# Fitting a minibinder to an arginine-rich helical surface

Arginine asks two things of a binding partner: its charged tip needs polar company, while its long stem can lie against nonpolar groups. The site considered here, on an HPF/RaiA family ribosome-associated protein from Acidovorax, mixes arginines with hydrophobic side chains and some acidic ones. The problem was to cover the greasy parts without stranding the charges.

Target sequence: MQILFKSRHPEAALMRDTVERRVRFALRRLNALVPRADVQLADVNGPRGGLDKRCQIALRTDGAGEVVVSSVAGDWRTALDEALARAVRHVLKVWRRATVARRGRHRPLALQG

Starting 67-residue minibinder: SDEELERMVRILARELGLSEEDLATARSIVRSELSSSGAPESPAEFEIQKELAKFDIENALAAKRAQ

Here is the predicted structure of the unmutated complex.
């Protein structure tokens, strides 16, 4: 899995290693389905606080198109983790639909590594 | 922990409409997920582990019925 991280915010840029570790961990069982993840961190409301840290994750799937999710939270780690949870949910939803349409129910797909 | 295992199993049983017959399968799968991933440290981690276990349960039950 290739993981690309993008941020122009100085504080968010320090999160690169954390983002890579968290993305690899969250998607560890989906590695064959998701060859590339693009992660972007941005501050959407400036210094006023509240829910002002945004994480966007774009997952490129093998044969099932692209999944794009985002989350906003009060800190970078929470925004990242919430976006990852949404990303996993969406990828599995897309995969379920593709599997049912293509093969019926006699050979379920395995997600484990 | 056993408490997190049973909480996740209860949630998944409700979300998937599991019968009593299928609870043993669900517990086994949830136990495997928690053992490999460790206890979740945040609500977001809990949701990720739950969704992965849910997918495994669905696949296991589908395979069982295909036989």
């Amino acid at each position: 899995m290739q993981i690309l991280f993008k941020s122009r915010h100085p504080e968010a840029a320090l999160m690169r290693d954390t983002v890579e570790r968290r993305v690899r961990f969250a998607l560890r069982r989906l590695n064959a389905l998701v060859p590339r993840a693009d992660v972007q961190l941005a501050d959407v409301n400036g210094p006023r606080g509240g829910l002002d840290k945004r994480c966007q994750i774009a997952l490129r799937t093998d044969g099932a198109g692209e999944v794009v999710v985002s989350s906003v939270a009060g800190d970078w780690r929470t925004a990242l983790d919430e976006a990852l949870a949404r990303a996993v949910r969406h990828v599995l939803k897309v995969w379920r639909r593709a599997t049912v349409a293509r093969r019926g129910r006699h050979r379920p797909l395995a997600l484990q590594g | 922990s056993d408490e997190e295992l049973e909480r996740m199993v209860r949630i998944l049983a409700r979300e998937l409409g599991l019968s009593e017959e299928d609870l043993a399968t669900a517990r086994s799968i949830v136990r495997s997920e928690l053992s490999s991933s460790g206890a979740p440290e945040s609500p977001a981690e809990f949701e990720i582990q739950k969704e992965l276990a849910k997918f495994d349960i669905e696949n296991a039950l589908a395979a069982k019925r295909a036989q």

All structures and outcomes were computed, and none was measured in an experiment. Each step changed the parent, meaning the best design so far. Changed residues always belong to the binder, and the residues they touched belong to the target.

## Step 1: E33V/D56K/E58K

The changes E33->V/D56->K/E58->K replaced acidic residues that formed salt bridges: E33 in helix 2 with R28 and R29, and D56 and E58 in helix 3 with R29 and R96, respectively. The variant ranked far worse and was dropped. It could not be placed reliably on the target, plausibly because lysines now faced arginines.

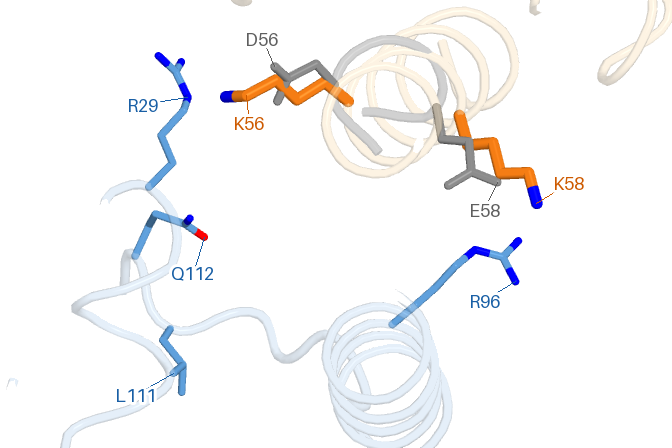
D56->K and E58->K are shown near target R29 and R96, with old side chains gray, new ones orange and target residues blue. Each close-up shows one of several predicted models, with close polar atoms joined by dashes; the description keeps to bonds found in a majority of the models.

## Step 2: E47L/D56Y/A66R

In helix 3, E47->L/D56->Y/A66->R replaced the bridge to R29 along with E47, which grazed A85 and R89, and A66, which grazed R105. This design underperformed in silico and was discarded. Its binding position was uncertain, leaving no contacts to explain the result.

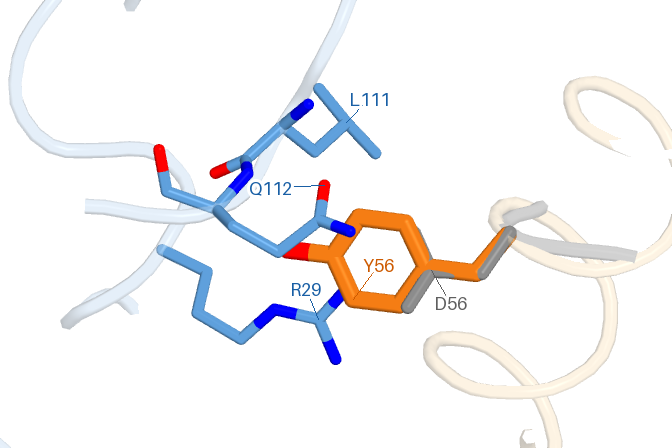
D56->Y is shown near target R29, L111 and Q112, with the variant superimposed on the parent's pose.

## Step 3: I48F/E51L/K54R

Before I48->F/E51->L/K54->R, I48 nestled among A26, L84 and A85, E51 lay against R89, and K54 had no lasting partner. The variant was predicted to bind far worse, so the parent stayed. No dependable complex emerged. Phenylalanine may have been too bulky for the space at 48, though it was not tested alone.

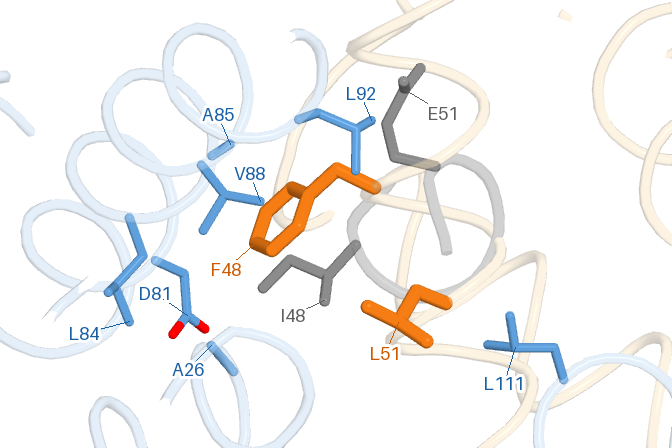
I48->F and E51->L are shown with target A26, L84, A85, V88 and L92.

## Step 4: L52E/D56A/E58G

L52->E/D56->A/E58->G altered a leucine resting on R29 and V88, plus the acids paired with R29 and R96. The result was a poorer predicted binder and was set aside. Without a trustworthy pose, the cause remained open, although glycine tends to weaken a helix.

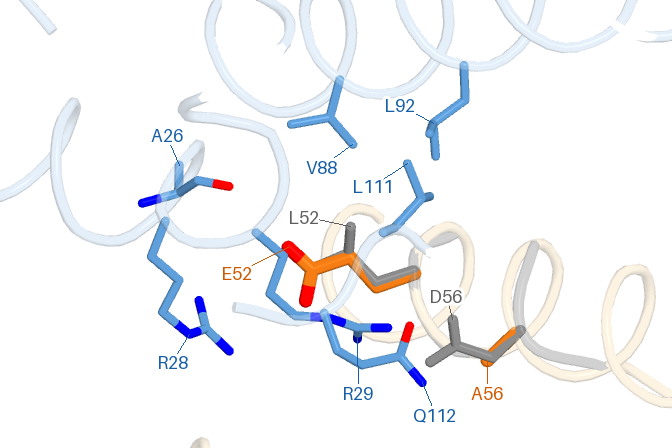
L52->E and D56->A are overlaid on the parent's pose near target A26, R29 and V88.

## Step 5: E33L/F55L/D56E

With E33->L/F55->L/D56->E, the changes reached the acids serving R28 and R29, and F55, whose ring met L92, R96 and L111. The design ranked worse and was not kept. Its placement was unresolved, but losing the charge at 33 or the ring at 55 could have contributed.

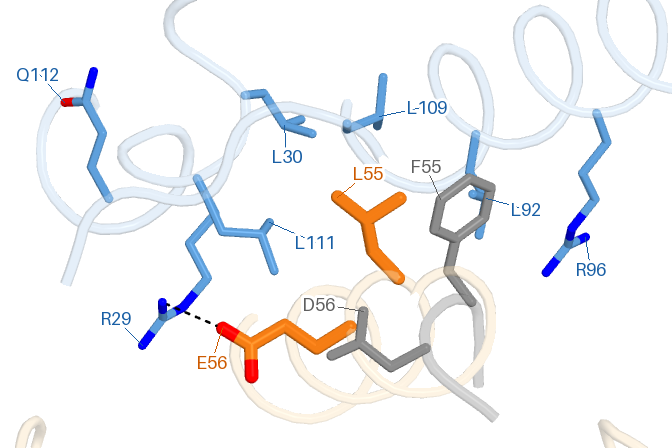
F55->L and D56->E are shown with target R29, L30, L92 and R96.

## Step 6: S36E/E45N

S36->E/E45->N changed a helix 2 serine with no stable contact and a helix 3 glutamate that bridged to R22 and R77 but also sat near the acidic D81. The modelled interface improved greatly, and this became the parent.

E36 formed salt bridges with R28 and R29, while N45 only brushed R22 and D81. Elsewhere, E51 paired with R96, K54 came near that same arginine, and F55 traded L111 for L30. Extra charge pairing and relief from D81's repulsion probably outweighed the lost bridges, though the two changes were not separated.

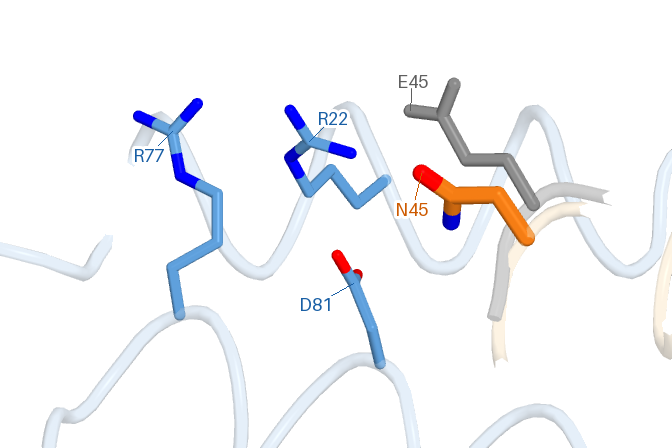
E45->N is shown beside target R22, R77 and D81.

## Step 7: E4V/L52D/N59K

In E4->V/L52->D/N59->K, the helix 1 residue E4 had no regular partner, L52 leaned on R29, and N59 touched W95. The variant underperformed badly in silico and was abandoned, with no credible pose. As in step 4, an acid at 52 may have been poorly accommodated, despite the nearby arginine.

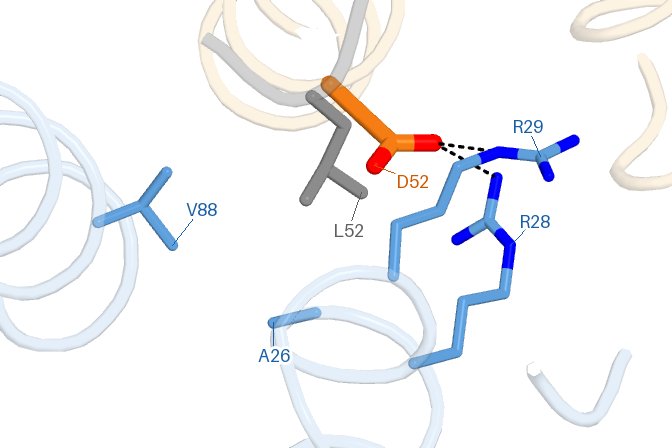
L52->D is shown among target A26, R28, R29 and V88.

## Step 8: S42H/E51W/K54D

S42->H/E51->W/K54->D involved a loop serine skimming D81, a glutamate touching R89 and bridging to R96, and a lysine close to R96's like charge. The modelled interface deteriorated sharply, and the parent was retained.

Yet H42 hydrogen-bonded to T78, W51 covered V88, R89 and L92, and D54 paired with R96. Binder S37 lost its hydrogen bond to R28, but the contacts did not account for so large a decline.

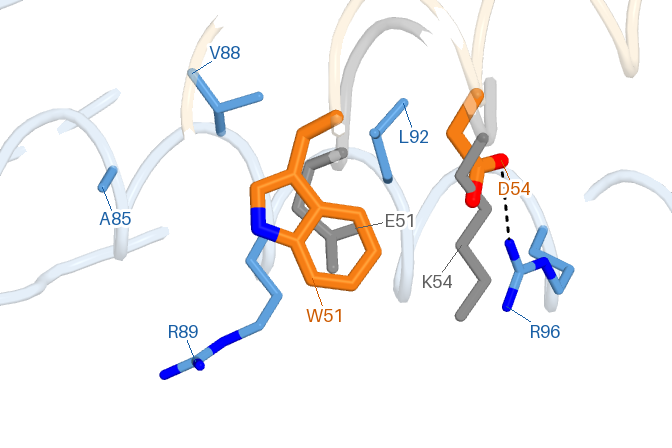
E51->W and K54->D are shown with target V88, R89, L92 and R96.

## Step 9: E33R/S37K/E51L

E33->R/S37->K/E51->L replaced the acids bridging to R28, R29 and R96, and a serine that touched F25 and hydrogen-bonded to R28. This was a much poorer predicted binder and went no further. No convincing arrangement was found, and positive charges facing R28 and R29 were a likely obstacle.

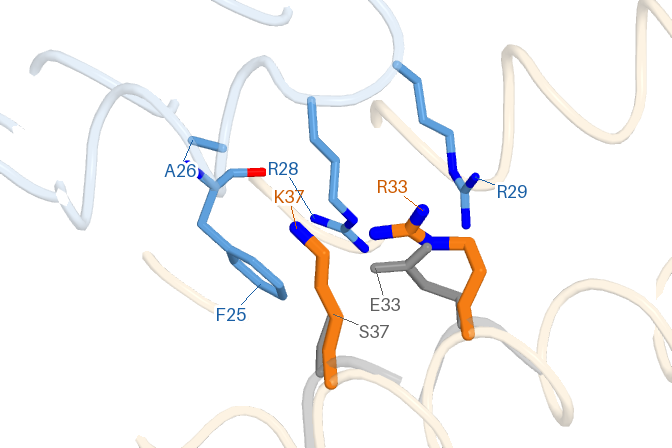
S37->K and E33->R are superimposed on the parent's pose near target F25, R28 and R29.

## Step 10: S37A/E51Y/L52N

At the sites of S37->A/E51->Y/L52->N, S37 met F25 and R28, E51 met R89 and R96, and L52 lay along R29. The variant outperformed the parent in silico and replaced it.

A37 kept the F25 contact, Y51 spread over V88, R89 and L92, and N52 hydrogen-bonded to the backbone of A26 and R29. Binder I48 and Q49 also reached F25, and E58 reached W95. A neutral amide can donate hydrogen bonds to backbone carbonyls, which may explain why it fitted where acids had not. Tryptophan at 51 had covered the same residues in step 8, so aromatic coverage alone guaranteed nothing.

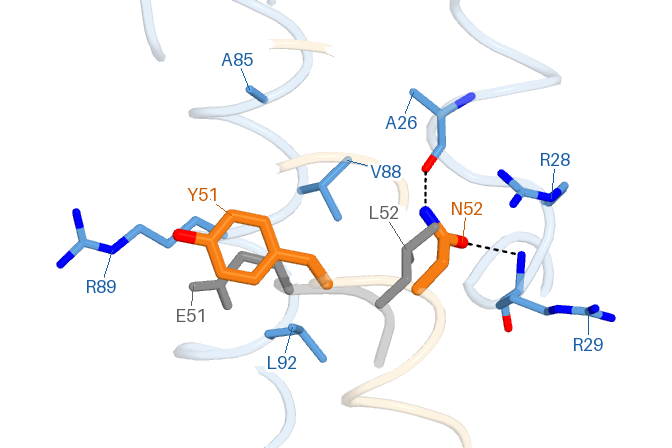
L52->N and E51->Y are shown with target A26, R29, V88, R89 and L92.

## Step 11: A44R/K54L

A44->R/K54->L changed a small residue set against D81 and E82, and a lysine lying on L92 near R96. The design was predicted to bind worse and was rejected.

R44 touched the same acids without forming a salt bridge, and L54 still met L92. Binder N45 lost a hydrogen bond to R22, while I48 and Q49 left F25. The longer side chain at 44 may have nudged this end of helix 3 away.

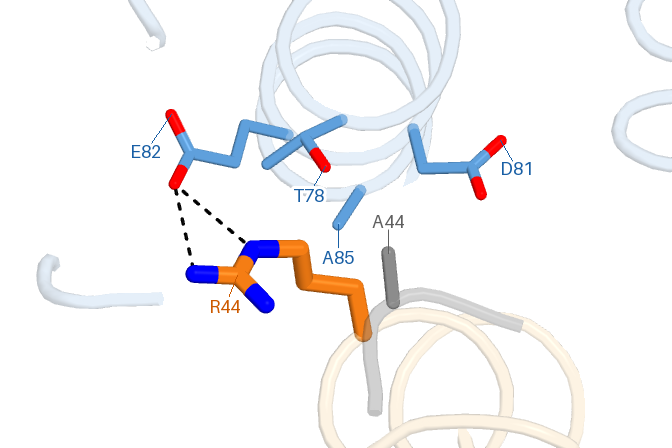
A44->R is shown near target T78, D81, E82 and A85.

## Step 12: E33M/I48E/F55K

E33->M/I48->E/F55->K affected the partner of R28 and R29, the isoleucine among F25, A26, L84 and A85, and the ring now surrounded by R29, L30, L33, L92 and W95. The variant ranked far worse and was dropped, having no reliable pose. Burying charges in these largely nonpolar patches was probably costly.

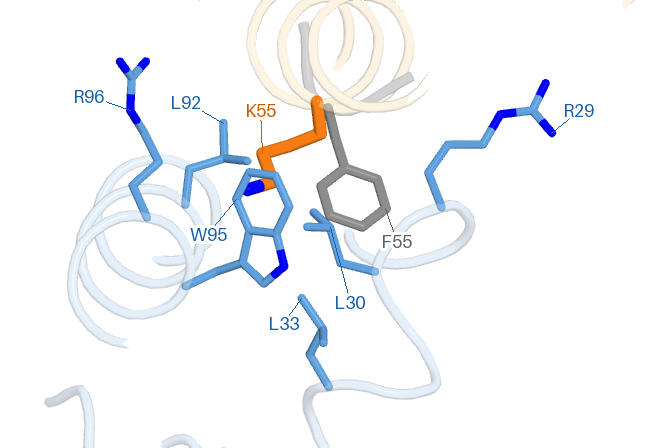
F55->K is overlaid on the parent's pose among target R29, L30, L33, L92 and W95.

## Step 13: E4V/Q49L/D56M

For E4->V/Q49->L/D56->M, E4 lacked a steady partner, Q49 touched F25, and D56 both lay against R29 and formed a salt bridge with it. This design was a better predicted binder and became the parent.

V4 stayed uninvolved, L49 only grazed R28, and I48 lost touch with F25. M56 rested on R29, as did binder E33. With E33 and E36 already pairing with that arginine, covering its stem may have been more useful than another acid, although no variant isolated this change.

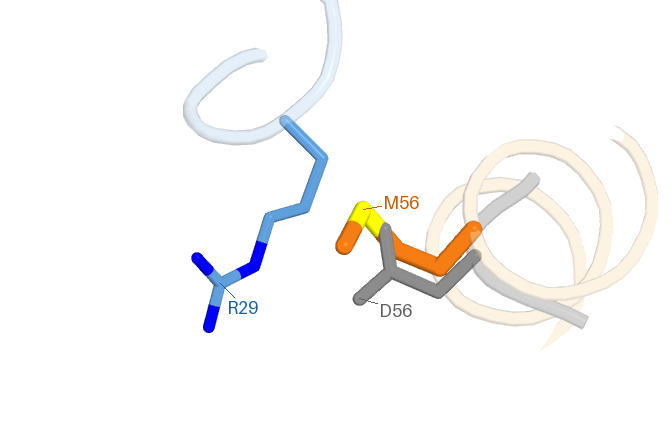
D56->M is shown beside target R29.

## Step 14: N45S/F55L/A66M

N45->S/F55->L/A66->M replaced an asparagine barely reaching R22 and D81, the ring in the hydrophobic cluster, and an alanine with no persistent contact. The modelled interface deteriorated greatly, so the parent stood.

S45 and M66 made little or no contact. L55 kept R29, L30 and L92 but missed L33 and W95. Binder N52 lost its bond to the R29 backbone, and E58 left W95. Leucine probably underfilled the cluster.

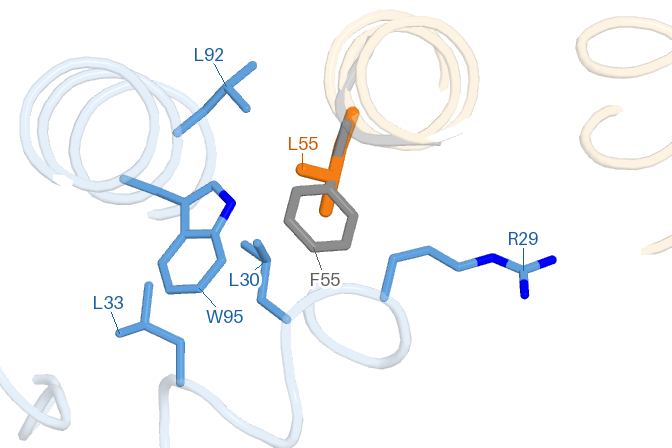
L55 replaces F55 among target R29, L30, L33, L92 and W95.

## Step 15: L49R/F55H

L49->R/F55->H changed the leucine at the edge of R28 and the phenylalanine reaching across to L33 and W95. The variant was predicted to bind much worse and was not kept.

R49 touched F25 but brought positive charge near R28, which lost its salt bridge with binder E36. H55 retained W95 but not L33. Both repulsion and a smaller, more polar ring could have hurt.

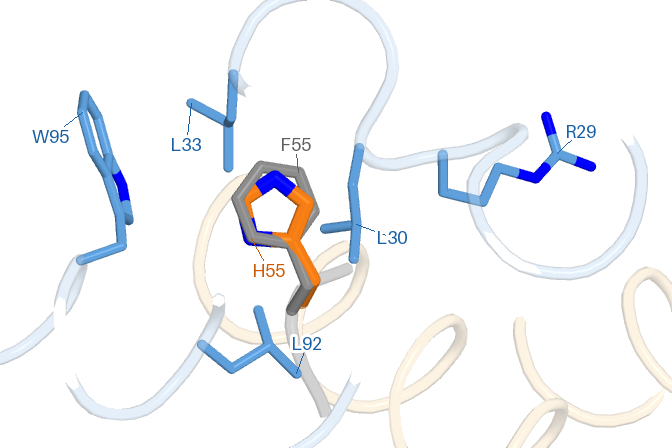
F55->H is shown with target R29, L30, L33, L92 and W95.

## Step 16: E47Q/F55M/E58R

Before E47->Q/F55->M/E58->R, E47 brushed A85, F55 filled its cluster, and E58 touched W95 and bridged to R96. The design underperformed by a wide margin in silico, leaving the parent in place.

Q47 still only brushed A85, M55 missed L33, and R58 put like charge beside R96. N52 again lost its bond to the R29 backbone. Charge reversal and looser packing were both plausible causes.

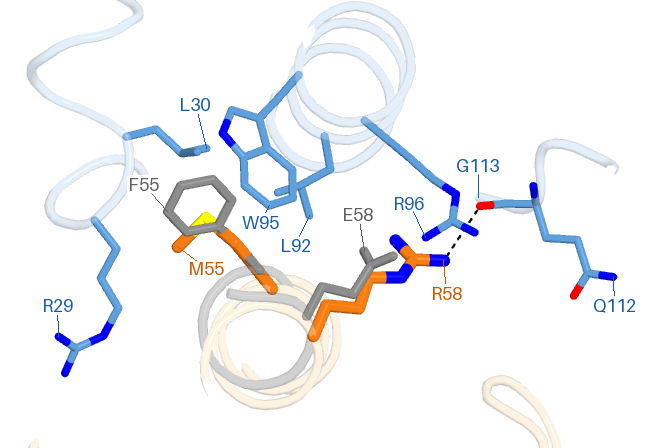
F55->M and E58->R are shown with target L30, L92, W95 and R96.

## The resulting design

The best design came from step 13 and carried E4->V/S36->E/S37->A/E45->N/Q49->L/E51->Y/L52->N/D56->M. It ranked far better than the start, and its interface was predicted with confidence.

Final sequence: SDEVLERMVRILARELGLSEEDLATARSIVRSELSEAGAPESPANFEILKYNAKFMIENALAAKRAQ

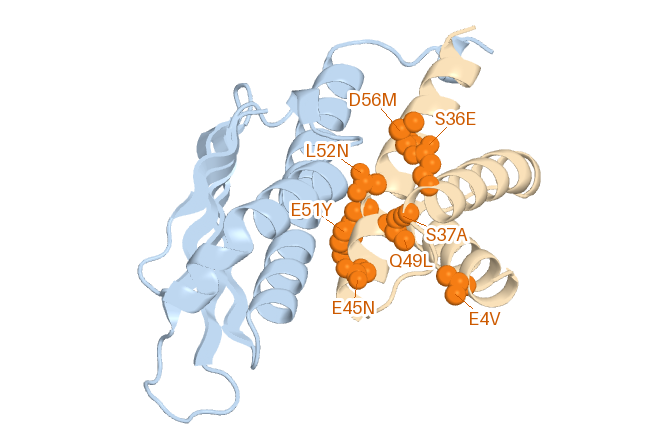
The whole final complex is shown with the target pale blue, the binder pale orange and side chains that differ from the start as orange spheres.

## What this target wants

The predictions favored a hydrophobic face on helix 3: isoleucine at 48 against target A26, L84 and A85, tyrosine at 51 over V88, R89 and L92, and phenylalanine at 55 reaching L30, L33, L92 and W95. Every variant that replaced F55 ranked worse, though each carried other changes too.

Around that face, they favored glutamates at 33 and 36 for target R28 and R29, and at 58 for R96. The best design also had asparagine at 52 bonding to the target backbone, methionine at 56 along R29, alanines at 37 and 44, and a neutral residue at 45 near D81.

The predictions argued against new positive charges facing R28, R29 or R96, acids at 48 or 52, and smaller or more polar side chains at 55. They favored pairing the arginines' tips while keeping the neighboring nonpolar surfaces snugly covered.